Tuning an antibody against a zinc ribbon protein

The target is a zinc ribbon domain-containing protein from Chloroflexota: MMHIRCQRCGWSFTLSQEAVAAALEEVEAQKARHYSLECPHCRKVIKVPVQELRRHRPLSPQPESPPETQDSQE

The starting antibody Fv, numbered sequentially along its heavy (H:) and light (L:) chains, with prefixes reserved for its residues, is: VH: EVQLVESGGGLVQPGGSLRLSCAASGYTFTDYNINWVRQAPGKGLEWVGRIFPDDGETQYSGKFKGRFTISADTSKNTAYLQMNSLRAEDTAVYYCARMDFLFDYYSYVWGQGTLVTVSS VL: DIQMTQSPSSLSASVGDRVTITCRSSQSLLHYEDDNELEWYQQKPGKAPKLLIYKASNLESGVPSRFSGSGSGTDFTLTISSLQPEDFATYYCFQDLSLPYTFGQGTKVEIK

A model of the two together, with the target as the first chain:
Amino acid sequence: MMHIRCQRCGWSFTLSQEAVAAALEEVEAQKARHYSLECPHCRKVIKVPVQELRRHRPLSPQPESPPETQDSQE
Amino acid sequence: EVQLVESGGGLVQPGGSLRLSCAASGYTFTDYNINWVRQAPGKGLEWVGRIFPDDGETQYSGKFKGRFTISADTSKNTAYLQMNSLRAEDTAVYYCARMDFLFDYYSYVWGQGTLVTVSS
Amino acid sequence: DIQMTQSPSSLSASVGDRVTITCRSSQSLLHYEDDNELEWYQQKPGKAPKLLIYKASNLESGVPSRFSGSGSGTDFTLTISSLQPEDFATYYCFQDLSLPYTFGQGTKVEIK
């Protein structure tokens, strides 16, 4: 499951494991840096980085890697 | 290493103006919001506003109505806080920060702050 | 605006004590029955705030397990199960459900 909160209106929703897998397949086929989707509430385009989709890839045995990317500091 | 570094603080007279800078590095600048938070000496934290660098949209606490403007220059990976009509109560340390929940976890990076002193 | 009220405003405690800080919001912070949009920050003098807990109960990476968050809706609690010397600081709750985002007034934890 991947939780997303719209930056404009604060609406929260989740992508299922199946939706994450499909999105990742699409962006890799297009060689895109982001998967774009619309907020269900306010329709703002949300750009999900490919790295975040890979972190939530459904078939991975648990790598011992927390989400300590460039987003986490100190 | 992801870093935010504030600059531009200093001494300014009441009614004056000052522009603060928040230089970002170590990440894709347009992927994350930049928030401004201030703290008066000996007081608590106060959220000022934020910018979405990808489309330039801004949001503010109403307390600063029309006096403060947040902007960004994506070519310089820098966000700005323009402060006008400054008052003594605006004396504070000003922080820029990534402090939003994104993509299943909390995005968290704070600068070390820059001091603004509003005094005659 | 959502007002965030912390209790107590200050406290004195000894190393090893269990410390409880409360935060009450003027409106429910529960977002669509999933998550409470409430964070806890620690701040030491001269330093930027440090995130401890996000979404009321999730421990940030690298934060010691003696810190925990609980509560839902309007009433929230930060607990330090066994206070350590490095825990003497000021603690803030923060809501990011609704604009303008707001902090509690802070709770200063001092050495007894």
């Amino acid at each position: 499951m991947m939780h997303i909160r719209c930056q404009r209106c604060g609406w929260s929703f989740t992508l299922s494991q199946e939706a994450v897998a499909a999105a990742l397949e699409e962006v890799e086929a297009q060689k895109a840096r982001h998967y774009s989707l619309e907020c269900p509430h306010c329709r703002k385009v949300i750009k999900v980085p490919v790295q975040e989709l890979r972190r939530h890839r459904p078939l991975s045995p648990q790598p011992e890697s927390p989400p300590e990317t460039q987003d986490s500091q100190e | 290493e992801v870093q935010l570094v504030e600059s531009g603080g200093g001494l300014v007279q009441p009614g004056g103006s000052l522009r603060l800078s928040c230089a970002a590095s170590g990440y894709t600048f347009t992927d994350y919001n930049i928030n401004w938070v201030r703290q008066a000496p000996g007081k608590g934290l106060e959220w000022v506003g934020r910018i979405f660098p990808d489309d330039g949209e801004t949001q503010y606490s109403g307390k600063f109505k029309g006096r403060f403007t947040i902007s960004a220059d994506t070519s310089k990976n820098t966000a700005y806080l323009q402060m006008n009509s400054l008052r003594a109560e605006d004396t504070a340390v000003y922080y820029c920060a990534r402090m939003d929940f994104l993509f299943d976890y909390y995005s968290y990076v704070w600068g070390q702050g820059t001091l603004v002193t509003v005094s005659s | 605006d959502i007002q965030m009220t912390q209790s107590p405003s200050s406290l004195s405690a000894s190393v090893g004590d269990r410390v409880t800080i409360t935060c009450r919001s003027s409106q429910s912070l529960l977002h669509y029955e999933d998550d409470n949009e409430l964070e806890w920050y620690q701040q030491k003098p001269g330093k930027a705030p440090k995130l401890l807990i996000y979404k009321a109960s999730n421990l940030e990476s690298g934060v010691p397990s003696r810190f925990s968050g609980s509560g839902s809706g309007t009433d929230f609690t930060l607990t330090i199960s066994s206070l350590q010397p490095e825990d003497f600081a000021t603690y803030y709750c923060f809501q990011d459900l609704s604009l303008p985002y707001t902090f509690g007034q802070g709770t200063k934890v001092e050495i007894k």

Every structure and binding effect here is a computed prediction rather than a measurement.

The first step makes the changes L:Y32T and L:S61A. L:Tyr32 grazes the target's Trp11 and Ser12, while L:Ser61 has no steady contact. What does this do to the predicted strength of the complex? Nothing notable, so the starting design remains the current lead. L:Thr32 packs against Trp11, suggesting that a ring is unnecessary here.

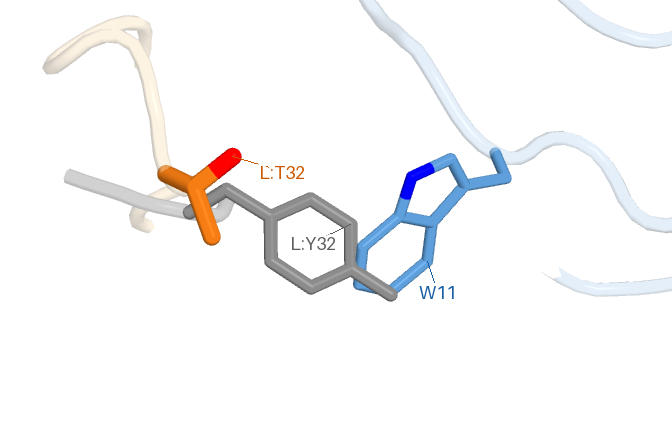
L:Y32T beside target Trp11, with the old side chain (gray) overlaid on the new (orange) and the target in blue. In every panel, a dashed line is a polar contact in that particular model; only those that persist from model to model count as bonds in the text.

H:Phe103 rests against Met2, Ile4, Val48, Pro49 and Glu52. L:His31 packs on Trp11 and Ser12, hydrogen-bonding to Ser12 and the Gly10 backbone. Would one expect H:F103L with L:H31Y to bind less well? Yes, weaker binding is expected, and no reliable pose emerges. Leucine may underfill that largely hydrophobic patch, or tyrosine may crowd its neighbors.

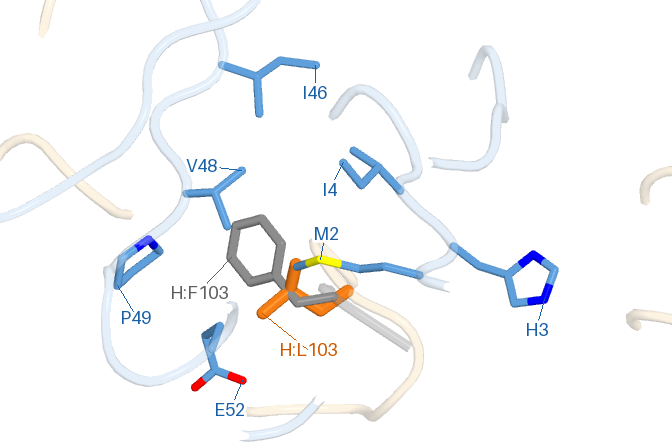
H:F103L with target Met2, Ile4, Val48, Pro49 and Glu52.

H:Arg50 hydrogen-bonds to the Gln7 backbone. Would H:R50T, together with H:F103K at the hydrophobic patch, tighten or loosen the modeled grip? Loosen it, leaving the pose uncertain. Burying a lysine's charge is probably costly, though the shorter threonine could also contribute.

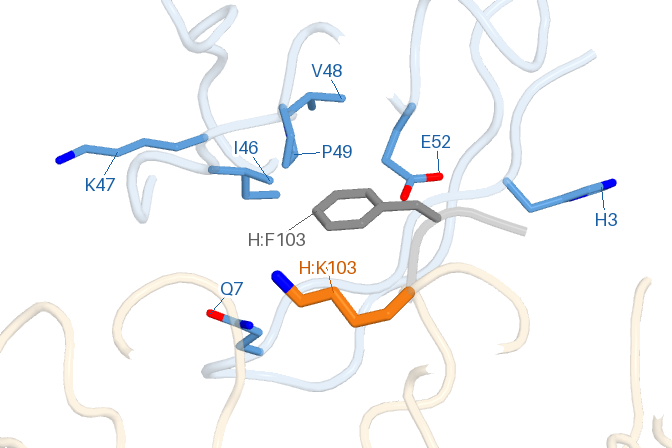
H:F103K placed on the earlier pose, near target Val48, Pro49 and Glu52.

H:Gly26 and H:Tyr27 make no lasting target contact. True or false: H:G26F with H:Y27F would boost predicted affinity? False; it stays level. Neither phenylalanine engages the target steadily, and a new hydrogen bond from H:Asn33 to the Gln7 backbone brings no evident benefit.

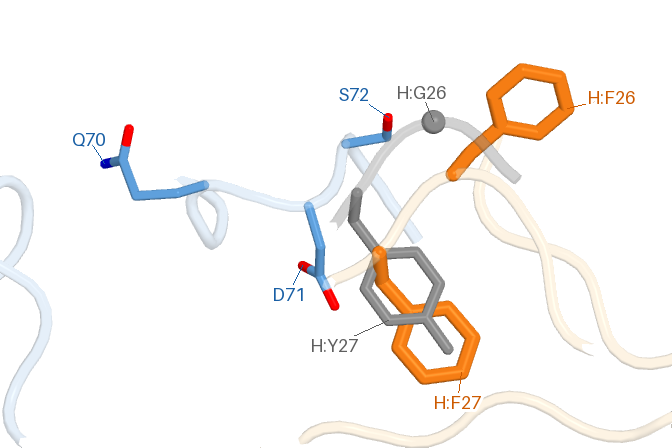
H:G26F and H:Y27F with target Gln70, Asp71 and Ser72.

H:Asp104 packs on His3 and His56, bonding backbone to backbone with the former and hydrogen-bonding to the latter. Does H:D104A, with H:R50F at the Gln7 contact, make a weaker binder? Yes, it is predicted to, and the pose is unresolved. Both replacements remove polar side chains, so lost hydrogen bonds are a plausible cause.

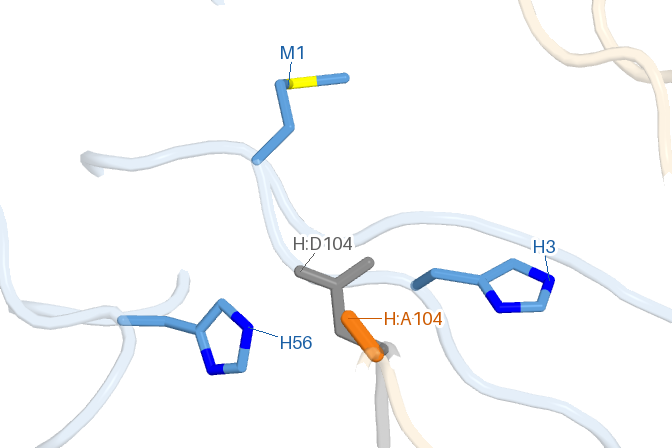
H:D104A with target Met1, His3 and His56.

H:Glu57 forms a salt bridge with Arg8. What does H:E57N, paired with H:D104T beside the target histidines, do to the computed strength of the complex? It weakens it, with no dependable pose. Both replacements are polar but neutral, hinting that negative charge matters at one or both sites.

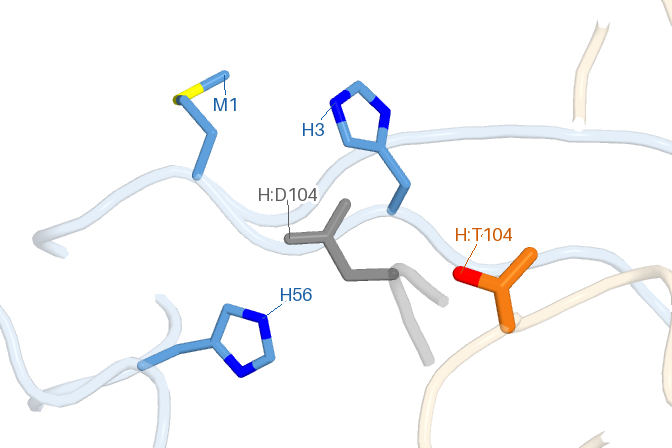
H:D104T placed on the earlier pose, near target Met1, His3 and His56.

H:Tyr105 packs on Glu52 and Arg55 and hydrogen-bonds to Glu52. Should H:Y105F, with L:H31F at the Ser12 contact, bind less well than the current lead? Yes, weaker binding is anticipated, and the placement is unclear. Phenylalanine keeps a ring at both positions but loses the side-chain hydrogen bonding, which may be what counts.

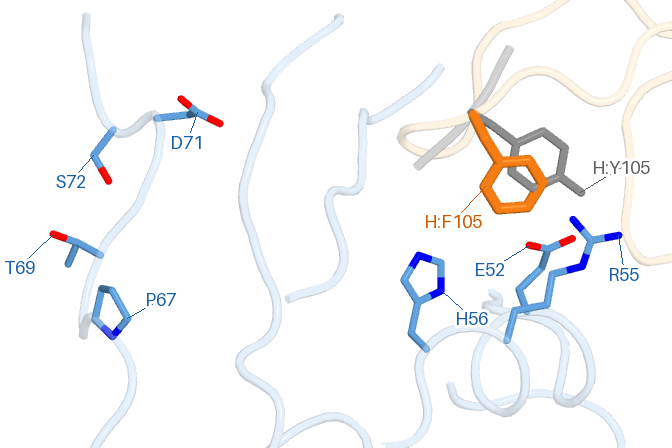
H:Y105F with target Glu52, Arg55 and His56.

H:Asn33 brushes Gln7, and H:Ser107 has no steady partner. Would H:N33S with H:S107Y tighten or loosen the predicted grip? Neither, likely. H:Tyr107 hydrogen-bonds to Glu52, H:Asp54 pairs with Lys44 and H:Asp100 packs on Gln7, but H:Asp104 lets go of His3. The gains and losses may cancel.

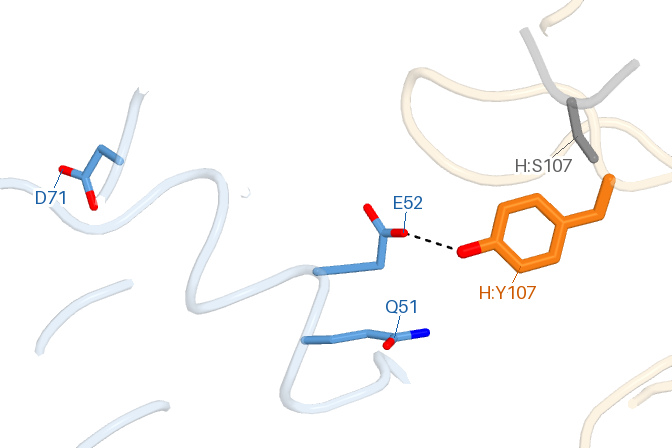
H:S107Y with target Gln51, Glu52 and Asp71.

H:Met99 lacks a steady contact, while L:Tyr32 lies lightly against Trp11 and Ser12. True or false: H:M99F with L:Y32N would raise affinity? True, predicted affinity rises greatly, and this becomes the current lead. The new residues only skim the target, H:Phe99 at Gln7 and L:Asn32 at Trp11 and Ser12. But the pose shifts: H:Phe101 now packs on Arg5 and Gln7, and H:Asp54 bridges to Lys44, while H:Asp104 loses its backbone bond to His3. The benefit is probably indirect, through better seating of the loops, and neither change can claim it alone.

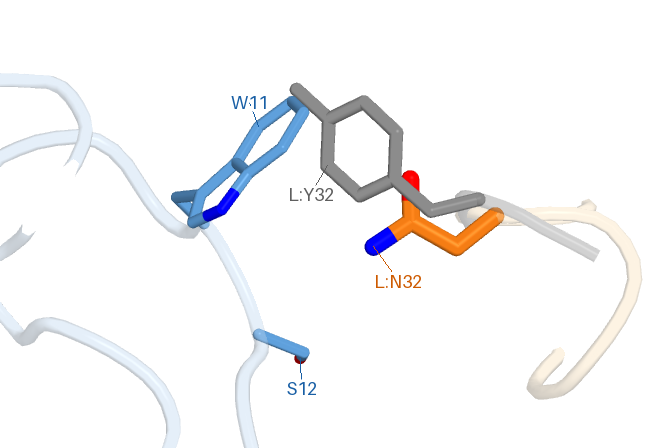
L:Y32N with target Trp11 and Ser12.

H:Phe101 now lies on Arg5 and Gln7, and H:Phe103 still covers the hydrophobic patch. Do H:F101L and H:F103N make a weaker binder? Yes, far weaker by prediction, with no trustworthy pose. Losing both rings likely strips much of the packing from the third heavy-chain loop.

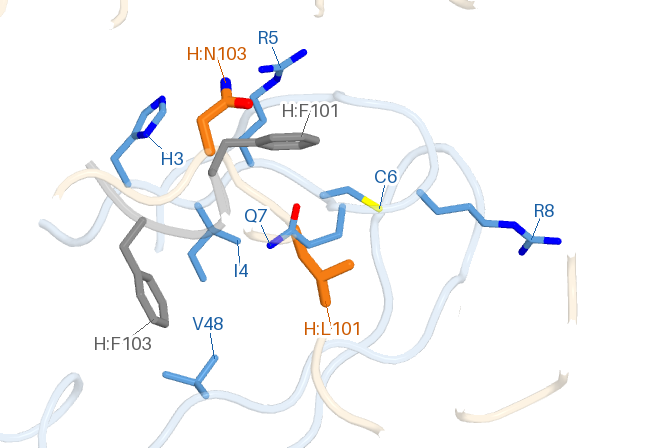
H:F101L and H:F103N placed on the earlier pose, near target Ile4, Arg5, Gln7 and Val48.

H:Arg50 bonds to the backbones of Gln7 and Arg8, and L:Leu97 just reaches Arg5. What do H:R50L and L:L97G do to modeled binding? They weaken it. H:Leu50 has no steady contact, and L:Gly97 only grazes Arg5 and Cys9. H:Asp55 gains a salt bridge to Arg8, but H:Tyr106 loses its hydrogen bond to Arg5 and L:His31 those to Ser12. The cost may come from loosening across both chains.

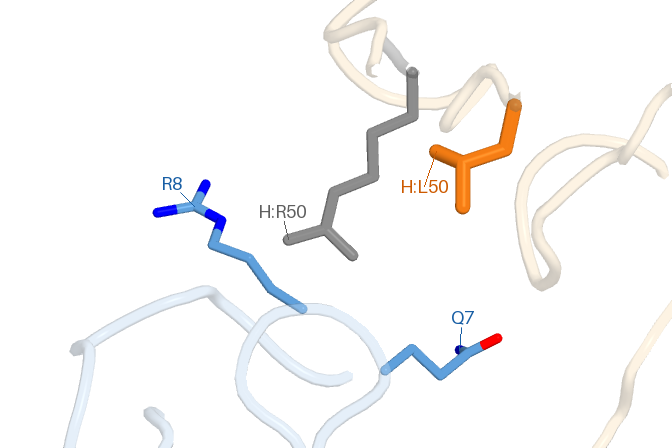
H:R50L with target Gln7 and Arg8.

H:Glu57 pairs with Arg8, and H:Phe99 skims Gln7. Would one expect H:E57W with H:F99T to bind less well? Yes, much weaker binding is expected, and no convincing pose appears. Tryptophan replaces a salt bridge with bulk, while threonine removes a ring that may support the loop; either could be responsible.

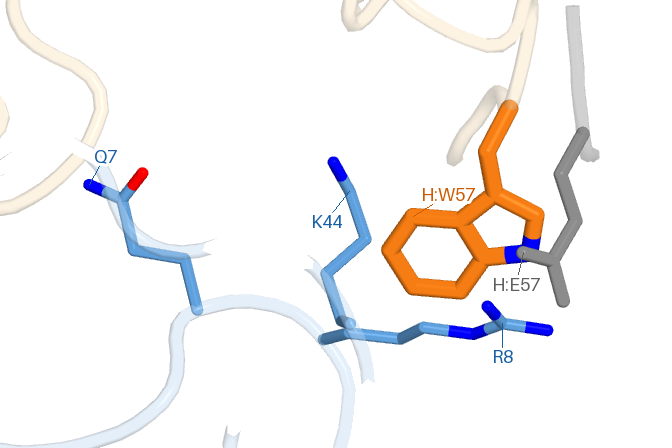
H:E57W with target Gln7, Arg8 and Lys44.

L:His31 hydrogen-bonds to Ser12 and to the Gly10 and Ser12 backbones, while L:Asp96 holds Arg5 through its own backbone. Would L:H31D with L:D96T tighten or loosen the computed grip? Tighten it, and both changes enter the current lead. L:Asp31 keeps only the bond to the Ser12 side chain, and L:Thr96 adds a side-chain bond to Arg5. The backbones of H:Phe99 and H:Phe101 now bond to Gln7, and H:Arg50 packs on Arg8. The compact polar pair may let both chains settle closer.

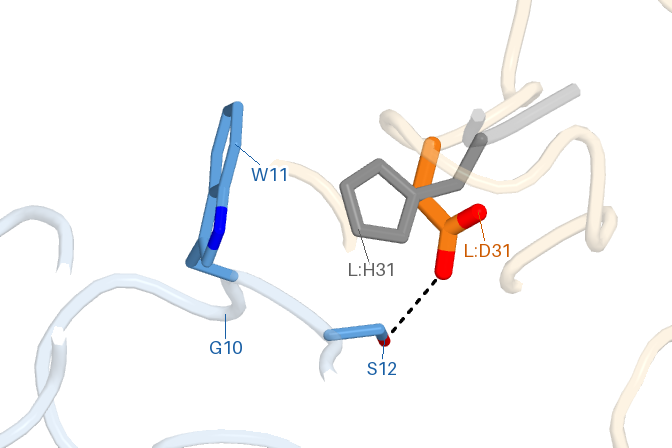
L:H31D with target Gly10, Trp11 and Ser12.

H:Tyr106 hydrogen-bonds to Arg5, while L:Asn32 packs on Trp11 and Ser12 and bonds to the Ser12 backbone. True or false: H:Y106V with L:N32D would boost predicted affinity? False; it holds steady, so the current lead stays. L:Asp32 preserves the asparagine's contacts and H:Val106 makes no steady ones, suggesting that the tyrosine's bond is dispensable.

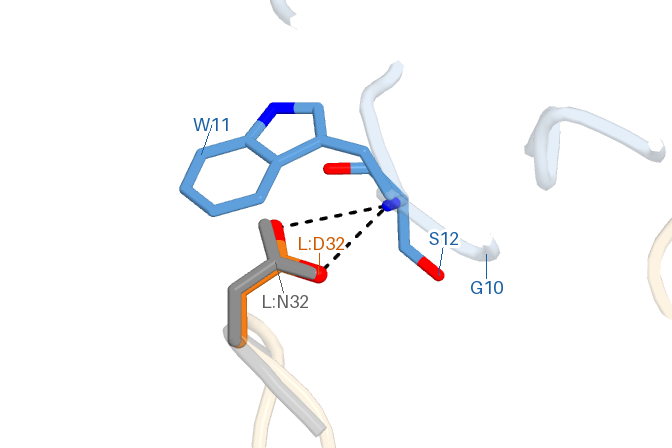
L:N32D with target Gly10, Trp11 and Ser12.

H:Asp54 forms a salt bridge with Lys44. Does H:D54V, with H:Y106R at the Arg5 contact, make a weaker binder? Yes, according to the prediction. H:Val54 packs on Lys47 instead, and H:Arg106 finds no steady partner. H:Arg50 and H:Phe52 both lose Arg8, despite new contacts with Pro49 and Arg5 elsewhere. Removing an acid and adding a base probably suits this positively charged surface poorly.

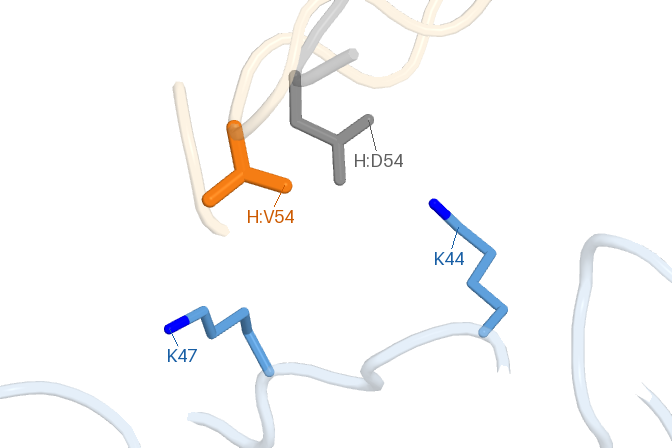
H:D54V with target Lys44 and Lys47.

H:Tyr32 grazes Pro49, while H:Arg50 packs on Arg8 and bonds to the Gln7 and Arg8 backbones. What do H:Y32R and H:R50H do to the predicted strength of the complex? Nothing notable. H:Arg32 brushes Gln7 and Pro49, and H:His50 only brushes Gln7. Hydrogen bonds from H:Phe101 and H:Leu102 to Gln7 and from H:Tyr106 to Arg5 vanish, so the contacts do not explain the tie.

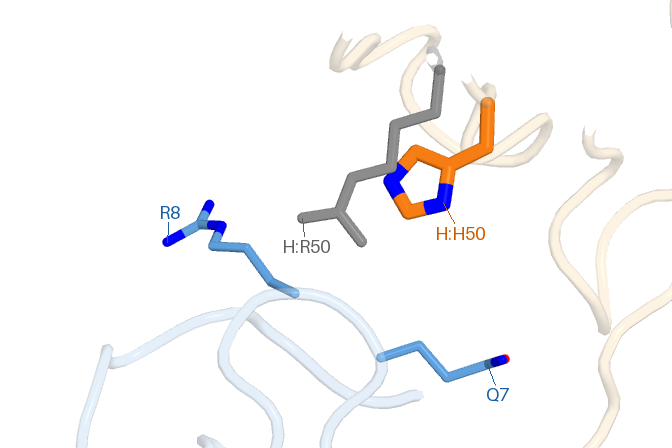
H:R50H with target Gln7 and Arg8.

In the current lead, H:Arg50 still holds Gln7 and Arg8, and H:Tyr106 holds Arg5. Would one expect H:R50K with H:Y106K to bind less well? No, comparable binding is expected. H:Lys50 keeps the Gln7 backbone bond, while H:Lys106 has no steady contact. H:Gln59 picks up the Arg8 backbone and H:Asp31 packs on Pro49, perhaps offsetting the bonds to Gln7 that H:Phe99 and H:Leu102 lose.

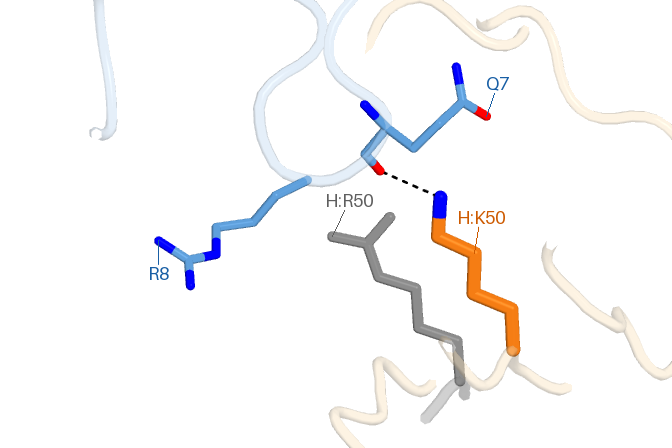
H:R50K with target Gln7 and Arg8.

The best design carries H:M99F, L:Y32N, L:H31D and L:D96T. It is predicted to bind far better than the start, with a moderately confident interface, and its sequence is: VH: EVQLVESGGGLVQPGGSLRLSCAASGYTFTDYNINWVRQAPGKGLEWVGRIFPDDGETQYSGKFKGRFTISADTSKNTAYLQMNSLRAEDTAVYYCARFDFLFDYYSYVWGQGTLVTVSS VL: DIQMTQSPSSLSASVGDRVTITCRSSQSLLDNEDDNELEWYQQKPGKAPKLLIYKASNLESGVPSRFSGSGSGTDFTLTISSLQPEDFATYYCFQTLSLPYTFGQGTKVEIK

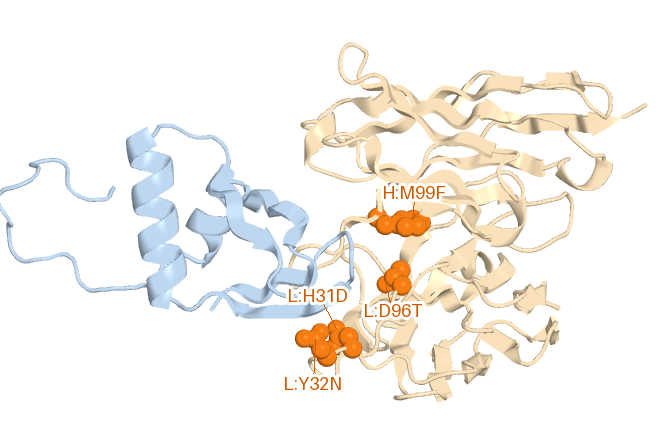
The final complex, with the target pale blue, the binder pale orange and the changed side chains as orange spheres.

The predictions favor a third heavy-chain loop that bonds to the target's Arg5 and Gln7 through its backbone and supplies aromatic rings: H:Phe99, H:Phe101 against Arg5 and Gln7, and H:Phe103 on Met2, Val48 and Pro49. Beside them, H:Asp104 pairs with Arg55 and H:Tyr105 hydrogen-bonds to Glu52. Acids suit the basic surface, with H:Asp54 and H:Asp55 at Lys44, H:Glu57 at Arg8, H:Asp31 at Lys47 and L:Glu37 at Arg5. The light chain does best with compact polar residues, L:Asp31 and L:Asn32 at Ser12 and L:Thr96 at Arg5.

H:Tyr106 appears replaceable, and H:Arg50 tolerates lysine or histidine. The predictions argue against hydrophobic residues at H:50, large aromatics at L:31, neutralizing the acids at H:54, H:57 or H:104, and giving up the loop's rings or the hydroxyl of H:Tyr105. Because every change came with a partner, these preferences remain inferences from pairs.